Client: The target is a tail assembly chaperone from Ferriphaselus, possibly just one domain of it, and the binder is an antibody Fv.

Target sequence: MINGKTITLSGREFVAPPVNWATFKQFKVEFAQIQQGTWTPDFDVMGSIILQALQRNYPELTEAELGKLLDIANIGIAFSAVMNASGFEDRAPGEAPAAVSPSTGTN

Starting Fv: VH: QVQLQESGPELVKPGASVKISCKASGYSFTNSFMSWVKQSNGKSLEWIGIIYPRNGNINYNQKFKGKATLTVDQASSTAYMQLNSLTSEDSAVYYCVRLEMFWSQKAYWGQGTTLTVSS VL: DIVLTQSPSSIYASLGERVTLTCKASQDINFFLNWFQQKPGKSPKTLIYRAVVLMDGVPSRFSGGGSGQDYSLTISSLEFEDIGIYYCLQAKNRRWTFGGGTRLEIK

A model of the two together, with the target as the first chain:
């Protein structure tokens, strides 16, 4: 199990690891745009990055299964967790993580 | 918690310049956007511009190009807006507004700075 | 620029009444819409982000809805503290536009 941020998606807990090099290379244009502050978010790109990151810890997780767990309300929180685990932090130390669940596992 | 503390009220004469500050705390200043908004008494809100503190990239509303200049000081986590060649039409309340990263789009508002331009 | 048209411009409603405000965008904004409230003499406070997600501490009587170009804010049971002006905001592509506001008064 790779260390990461704990999230809960539709009642299921996950540890969201950093993206790996393969995922970074696949989405290098999007990551560059994020770093420059010019990215226009795309839910399909967000979903793909979330899936590939989670599959590092949950290799049995399918796109279809994740598609049942993600929704408009939680996809941004899930993406933020993957991005924070990958070094793109946008909250101060001590602030509660942007989790969809009220449960434990925040930092 | 996110806090945006703007500088205090300003009373200035026409033709002068003013620099409004917005001190940020409770989040990563360099990884969020800072926007500035004008609200005139009895009028709708107007977007002035947005700055990305990480690299200083700015997008201005064309109406405010030449009127407003946005800067940041990363070391003090402070955003600045300078308004030049003030007229009575610049009298308004000015807000700094933090926008969380593009994918969340949460907006956090400062308390506002009242600017009065009077002869 | 993306034009946001809010309606109605004013609402007079009784305590406990269900109130719905609308915000129409001139083009698809794909849920990138904020709703914020401004009470007399106070700074704005964001209620809803990404069209449907409540900010922490916002009462559950508030809800957001819609998609594409057509969005709504609903207060399920109006309370006295809800008096103020409600605005929509879109921040797509780092260019912000605002609706004209809806003034909410209690009869």
């Amino acid at each position: 199990m790779i260390n990461g941020k704990t999230i809960t998606l539709s009642g299921r807990e996950f540890v969201a690891p950093p993206v790996n090099w393969a995922t970074f290379k696949q989405f290098k244009v999007e990551f560059a745009q994020i770093q420059q502050g010019t990215w226009t978010p795309d839910f399909d790109v967000m979903g793909s990055i979330i899936l590939q990151a989670l599959q590092r810890n949950y290799p049995e997780l399918t796109e279809a299964e994740l598609g049942k767990l993600l929704d408009i309300a939680n996809i941004g929180i899930a993406f933020s967790a993957v991005m924070n685990a990958s070094g793109f932090e946008d909250r101060a130390p001590g602030e509660a993580p942007a989790a969809v669940s009220p449960s434990t596992g925040t930092n | 918690q996110v806090q945006l503390q703007e500088s205090g009220p300003e009373l200035v004469k026409p033709g002068a310049s003013v620099k409004i500050s917005c001190k940020a705390s409770g989040y990563s200043f360099t990884n969020s956007f800072m926007s500035w908004v004008k609200q005139s008494n009895g009028k709708s809100l107007e977007w002035i511009g947005i700055i990305y503190p990480r690299n200083g990239n700015i997008n201005y509303n064309q109406k405010f190009k030449g009127k407003a200049t946005l800067t940041v000081d990363q070391a003090s986590s402070t955003a600045y807006m300078q308004l030049n060649s003030l007229t009575s039409e610049d009298s308004a309340v000015y807000y700094c507004v933090r926008l969380e990263m593009f994918w969340s789009q949460k907006a956090y508002w400062g308390q506002g700075t009242t600017l009065t331009v009077s002869s | 620029d993306i034009v946001l048209t809010q309606s109605p411009s004013s609402i007079y409603a009784s305590l406990g009444e269900r109130v719905t405000l609308t915000c129409k965008a001139s083009q698809d904004i794909n849920f990138f819409l904020n709703w914020f409230q401004q009470k007399p003499g106070k700074s704005p406070k964001t209620l809803i982000y990404r069209a449907v997600v409540l900010m922490d501490g916002v009462p559950s009587r508030f809800s957001g809805g819609g998609s594409g170009q057509d969005y709504s804010l609903t207060i399920s049971s109006l309370e006295f503290e809800d008096i103020g002006i409600y605005y929509c905001l879109q921040a797509k592509n780092r260019r912000w536009t605002f609706g004209g506001g809806t003034r909410l008064e209690i009869k």

What is the site like?

Consultant: It combines helical residues, including F43, M46, F79 and M83, with loops at G37 to D42, I72 and A73, and around D90. H: and L: mark the antibody's heavy and light chains, target residues have no prefix, and numbering is sequential along each chain. All structures and binding effects here are computed from modelled interfaces, not measured.

Client: Would H:R54G be expected to raise or lower binding?

Consultant: Lower it sharply, most likely. This CDR-H2 arginine only grazes Q35, yet with glycine no reliable pose emerges. So light a contact doesn't explain the loss; perhaps the positive charge matters, or glycine loosens the loop. The starting design stays.

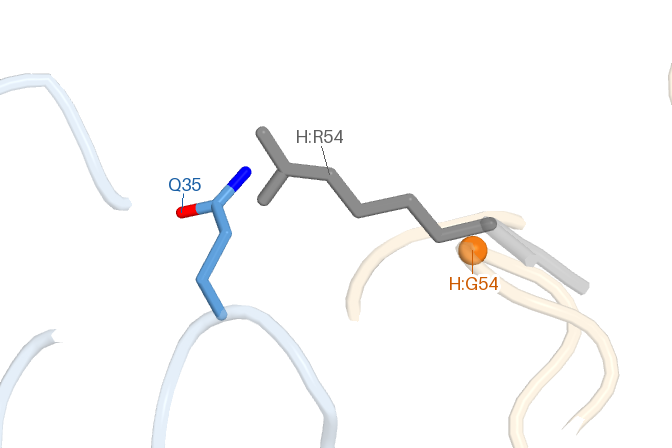
H:R54G near Q35, with the old side chain gray, the new one orange and target residues blue. Here and below, any dashes link polar atoms that lie close in one sampled model; a bond that most other predictions lack is treated as absent in the text.

Client: Is predicted binding gained or reduced with L:N30Q?

Consultant: Gained. In CDR-L1, asparagine packs against F43, whereas the longer glutamine brushes P41, D42 and F43. The pose shifts, H:R54 forms a salt bridge with D90, L:F32 meets F43 and L:R94 meets T38. The benefit may come from that resettling. This becomes the best design so far, and mutations now build on it.

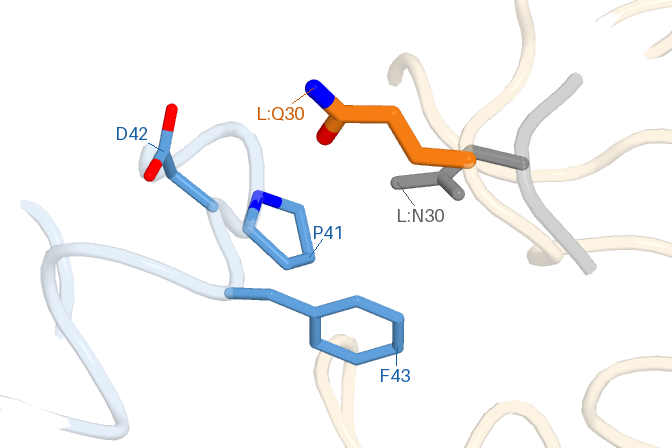
L:N30Q beside P41, D42 and F43.

Client: Do H:Y27F, H:M101W and L:V52I together improve predicted recognition?

Consultant: Yes, it improves, and all three carry forward. The contacts don't show why. H:27 in CDR-H1 trades a faint touch on A92 and P93 for one on E95, H:101 in CDR-H3 still skims E89, and L:52 in CDR-L2 still rests on I72. Some packing on E89 and S80 even disappears elsewhere.

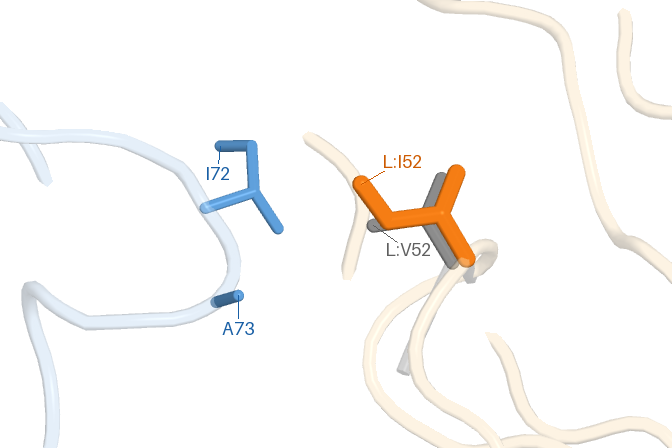
L:V52I beside I72 and A73.

Client: After H:F27Y and H:W103F, is the predicted binding worse than in the best design so far?

Consultant: Yes, it is worse, so neither is kept. The CDR-H3 tryptophan lies against I34, W39, M46, G76, F79 and M83 and hydrogen-bonds to S80. Phenylalanine, smaller and lacking the ring NH, only packs against M46, F79, S80 and E89. That plausibly underfills a hydrophobic pocket, though H:27 also loses its light touch on E95.

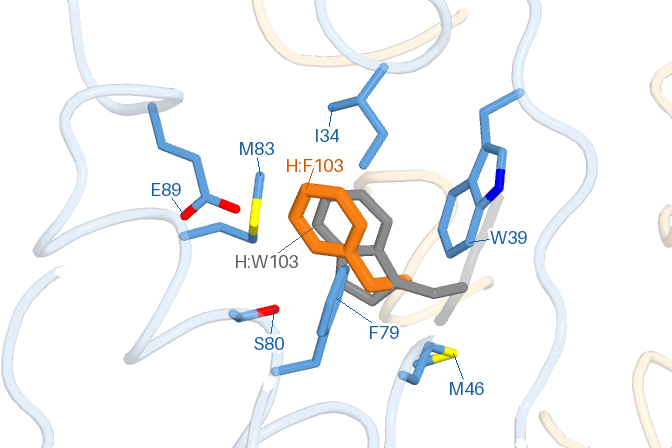
H:W103F with I34, W39, M46, F79, S80, M83 and E89.

Client: In your view, do H:N31I and L:R50Y push predicted affinity up or down?

Consultant: Neither direction, it seems. In CDR-H1, H:31 swaps a hydrogen bond to the D90 backbone for packing on E89. In CDR-L2, L:50 swaps bonds to the I72 and A73 backbone for aromatic packing on F43 and I72. New contacts, including an H:T30 bond to D90, may balance the losses. The pair is not adopted.

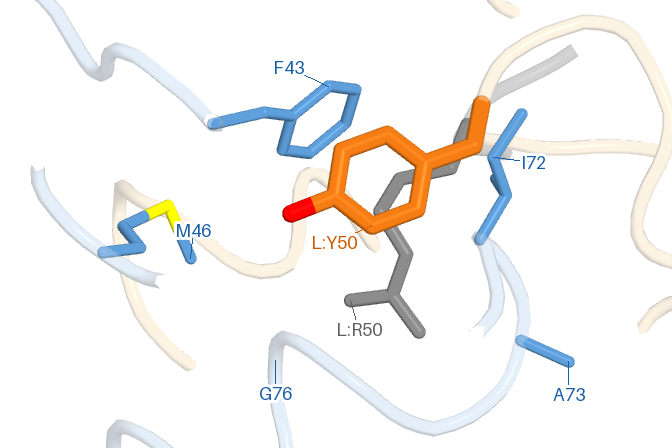
L:R50Y with F43, M46, I72, A73 and G76.

Client: Should H:F27Y, H:Y52F and L:R94N raise or lower modelled binding?

Consultant: Lower it, most likely, and they are set aside. H:27 leaves E95, while either ring at H:52 in CDR-H2 covers Q36 and G37. Asparagine at L:94 in CDR-L3 keeps the bond to the G37 backbone but loses T38. The pose shifts, and although some packing is added, H:W103 loses W39 and L:R50 its bond to A73. No single mutation can be blamed.

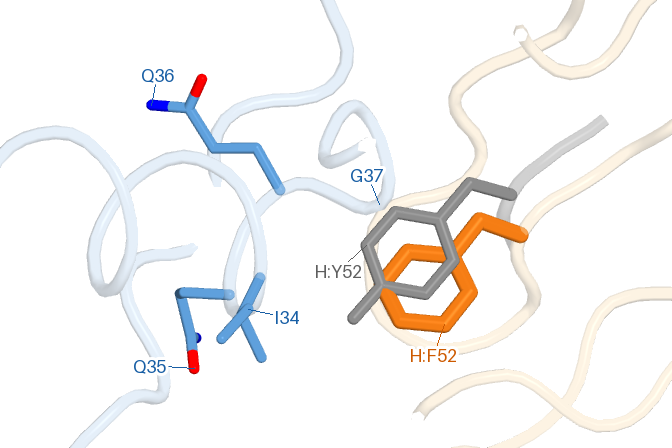
H:Y52F beside I34, Q35, Q36 and G37.

Client: With H:Y52F and L:F31G, is computed binding gained or reduced?

Consultant: Gained, making this the best design so far. H:52 still covers Q36 and G37, so its hydroxyl looks dispensable. Glycine in CDR-L1 gives up the ring's packing on F43 and I72, barely reaching the latter. The pose shifts, and H:F29 and H:T30 form backbone hydrogen bonds with E95. Removing bulk may allow that fit, but neither mutation is isolated.

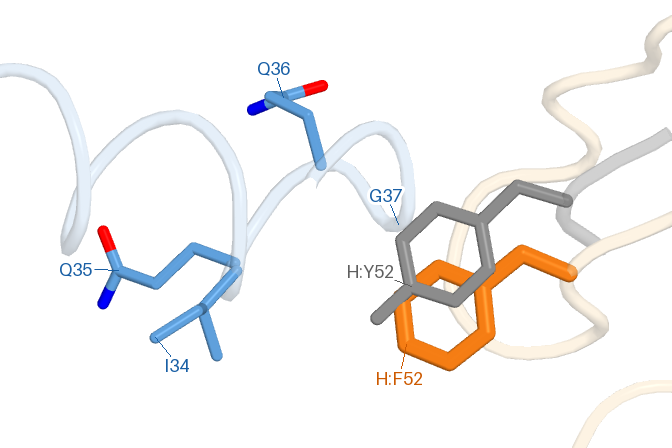
H:Y52F with the target stretch I34 to G37.

Client: Is recognition expected to improve with H:R54Q, L:G31L and L:F32P?

Consultant: No, it is predicted to worsen greatly, with no dependable pose, so the mutant is dropped. Beforehand, H:R54 bonds to the D90 backbone and L:F32 packs against P41 and M46. Both side chains go, while leucine restores bulk near I72 and proline constrains CDR-L1. Any of these could be responsible.

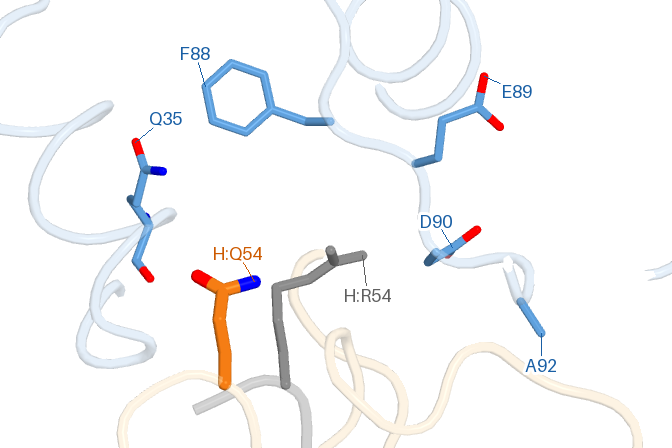
H:R54Q with Q35, F88, E89, D90 and A92.

Client: Do H:F27Y, H:W101M and L:Q30K make a worse binder in the predictions?

Consultant: Yes, far worse, and none is retained. L:Q30 packs against D42 and F43 and bonds to the F43 backbone; lysine only grazes F43, despite the acid nearby. H:101 exchanges packing on E89 for a faint touch on I34, and H:27 remains peripheral. The pose moves and the E95 bonds vanish, so the damage may be shared.

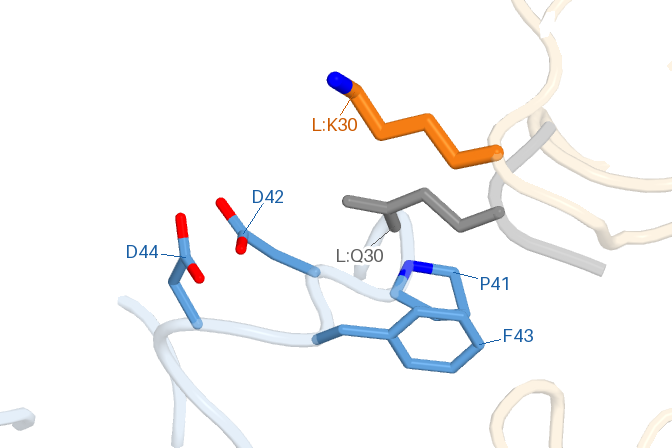
L:Q30K beside P41, D42, F43 and D44.

Client: Which way do H:S28D and H:F33S push modelled affinity?

Consultant: Far down, with no credible pose, so both are discarded. These CDR-H1 residues have distinct jobs: H:S28 hydrogen-bonds to E95 and H:F33 rests on G37. Aspartate might be repelled by this acidic stretch, and serine may be too short to reach G37.

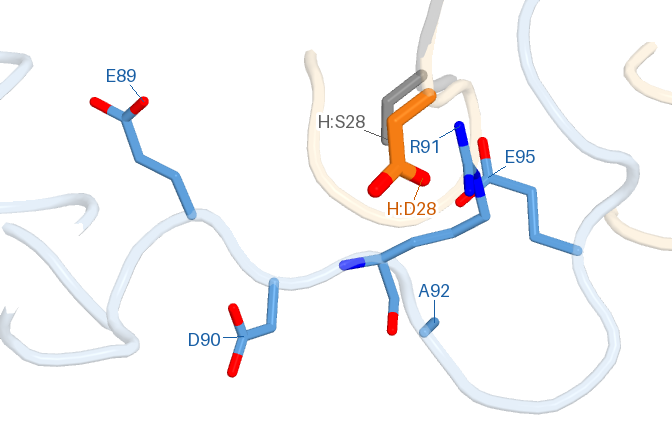
H:S28D overlaid on the earlier design's pose, with E89, D90, R91, A92 and E95.

Client: Would you expect H:F27R, H:F33Q and L:I52V to raise or lower binding?

Consultant: Raise it, most likely, and this becomes the best design so far. H:Q33 replaces ring packing with a hydrogen bond to the G37 backbone, which glycine leaves accessible. L:V52 contacts both I72 and A73, where isoleucine meets only A73, and L:F32 gains I72. H:27 moves from skimming A98 to skimming D90, where a positive charge may suit. The E95 bonds are lost, so they seem optional. Credit belongs to the set.

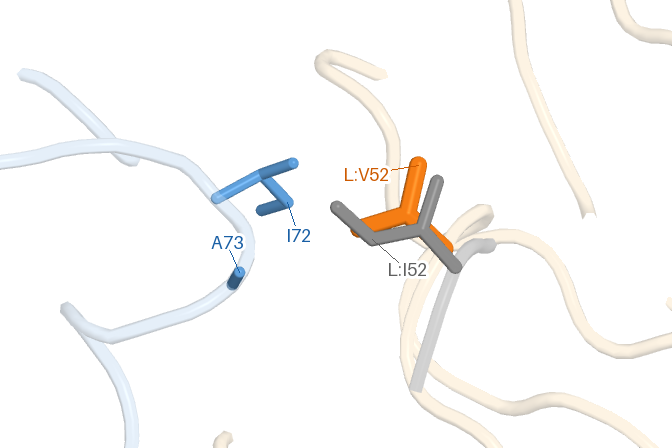
L:I52V next to I72 and A73.

Client: Is predicted binding gained or reduced with H:W101M, H:Q105E and L:Q30K?

Consultant: Greatly reduced, without a trustworthy pose, so nothing changes. Lysine again displaces the glutamine that holds D42 and F43. In CDR-H3, H:W101 only brushes F88 and D90, and H:Q105 brushes P41; glutamate there adds negative charge near an already acidic surface. H:W101M and L:Q30K appear together both times, so their effects can't be separated.

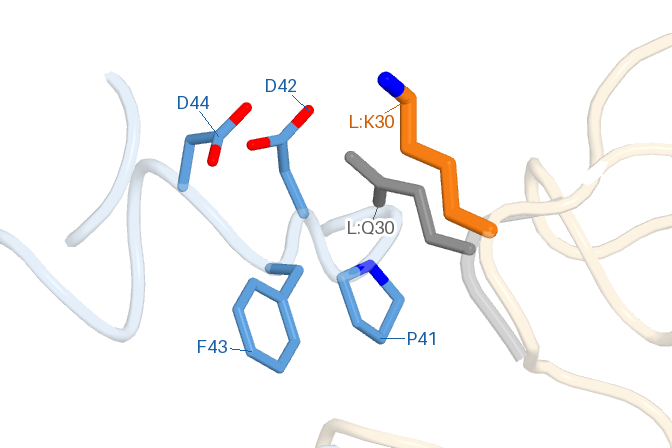
L:Q30K overlaid on the earlier design's pose, with P41, D42, F43 and D44.

Client: Do H:Q33T and L:K92L confer better recognition in the models?

Consultant: No, predicted recognition is far worse, no convincing pose forms, and both are rejected. H:Q33 bonds to the G37 backbone, and L:K92 in CDR-L3 to the P41 backbone. Threonine is probably too short to substitute, and leucine's side chain cannot hydrogen-bond, so two holds on one loop may go at once.

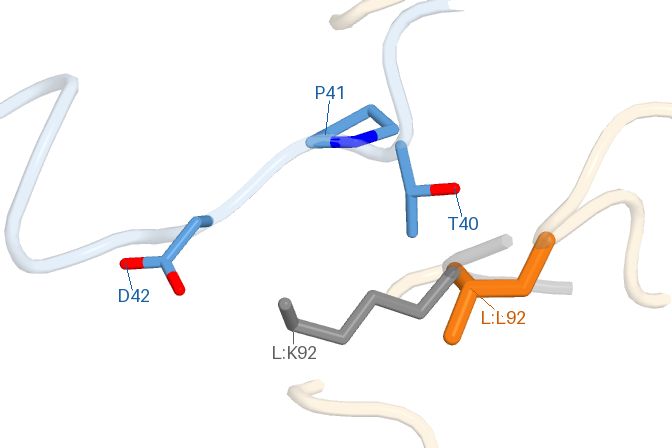
L:K92L beside T40, P41 and D42.

Client: Is the expected binding worse after H:T30G, H:F52L and L:V52L?

Consultant: Yes, much worse, and the best design so far stands. H:L52 keeps G37 but loses Q36, and L:L52 keeps I72 but loses A73. H:30 merely shifts its light touch from P93 to A92. The H:Q33 bond also goes, as does packing on I72 by L:F32 and L:R50. Leucine may match these surfaces less well than a flat ring or a beta-branched side chain, though glycine could also unsettle CDR-H1.

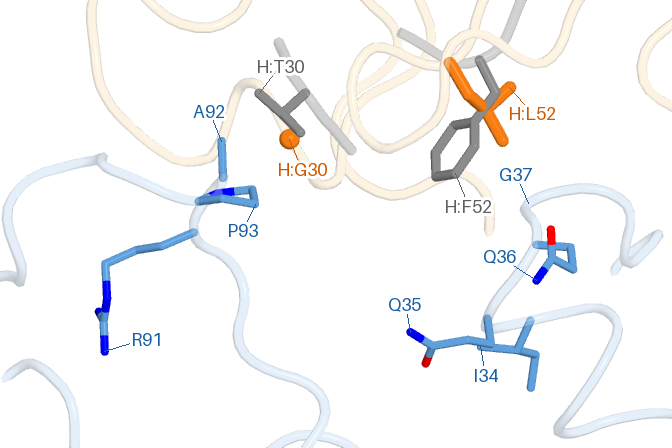
H:F52L and H:T30G with I34 to G37 and R91 to P93.

Client: Do you see H:T30I, H:R54H and L:G31N pushing computed affinity up or down?

Consultant: Steeply down, with no reliable pose, and they are not kept. The original residues only graze P93, Q35 and I72, respectively, so contacts explain little. Still, histidine follows glycine and glutamine as a replacement for H:R54 in mutants that lose their pose, and only glycine is tested alone.

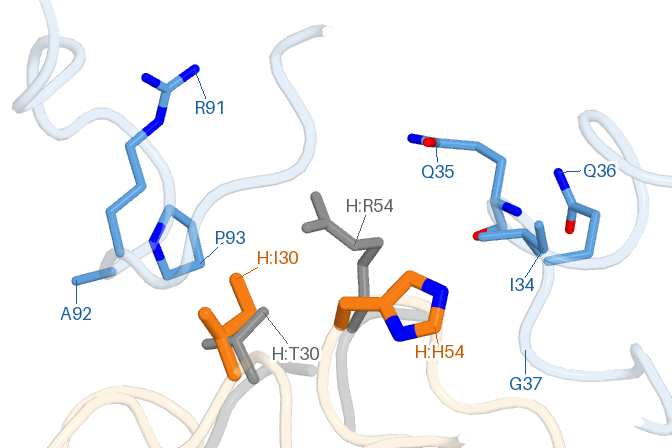
H:R54H and H:T30I overlaid on the earlier design's pose, with I34 to G37 and R91 to P93.

Client: Which design is best overall?

Consultant: The one that differs from the start by H:Y27R, H:F33Q, H:Y52F, H:M101W, L:N30Q and L:F31G. It is predicted to bind far better, with a confidently modelled interface.

Its sequence: VH: QVQLQESGPELVKPGASVKISCKASGRSFTNSQMSWVKQSNGKSLEWIGIIFPRNGNINYNQKFKGKATLTVDQASSTAYMQLNSLTSEDSAVYYCVRLEWFWSQKAYWGQGTTLTVSS VL: DIVLTQSPSSIYASLGERVTLTCKASQDIQGFLNWFQQKPGKSPKTLIYRAVVLMDGVPSRFSGGGSGQDYSLTISSLEFEDIGIYYCLQAKNRRWTFGGGTRLEIK

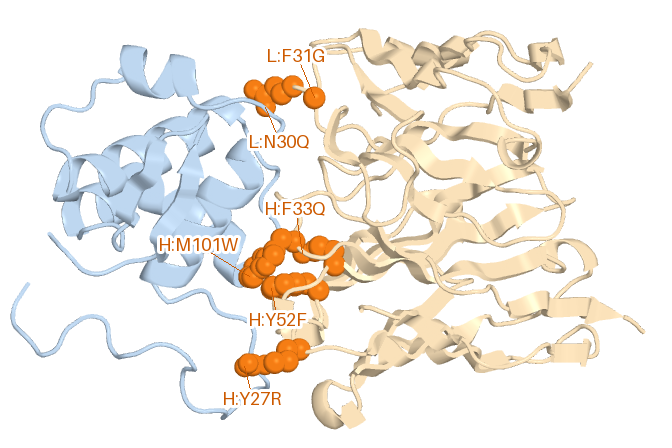
The whole final complex, with the target pale blue, the binder pale orange and side chains that differ from the start as orange spheres.

Client: What does this target want from a binder?

Consultant: The predictions favor an aromatic core: tryptophan at H:103 against W39, M46, F79 and M83, bonded to S80, with H:F102 over I34, G37, W39 and P41, and L:F32 on P41 and I72. A ring at H:52 suits Q36 and G37, and valine at L:52 suits I72 and A73.

Around that core, they favor polar side chains that reach the target's backbone: H:N55 to Q36, H:Q33 and L:R94 to G37, L:K92 to P41, L:Q30 to F43, and L:R50 to I72 and A73, although tyrosine there seems tolerated.

The clearest thing to avoid is losing H:R54, despite its modest contacts. On weaker evidence from combined mutations, the predictions also discourage shrinking H:103, short side chains at H:33, leucine at H:52 or L:52, lysine at L:30, replacing L:G31, and adding acids near this acidic site.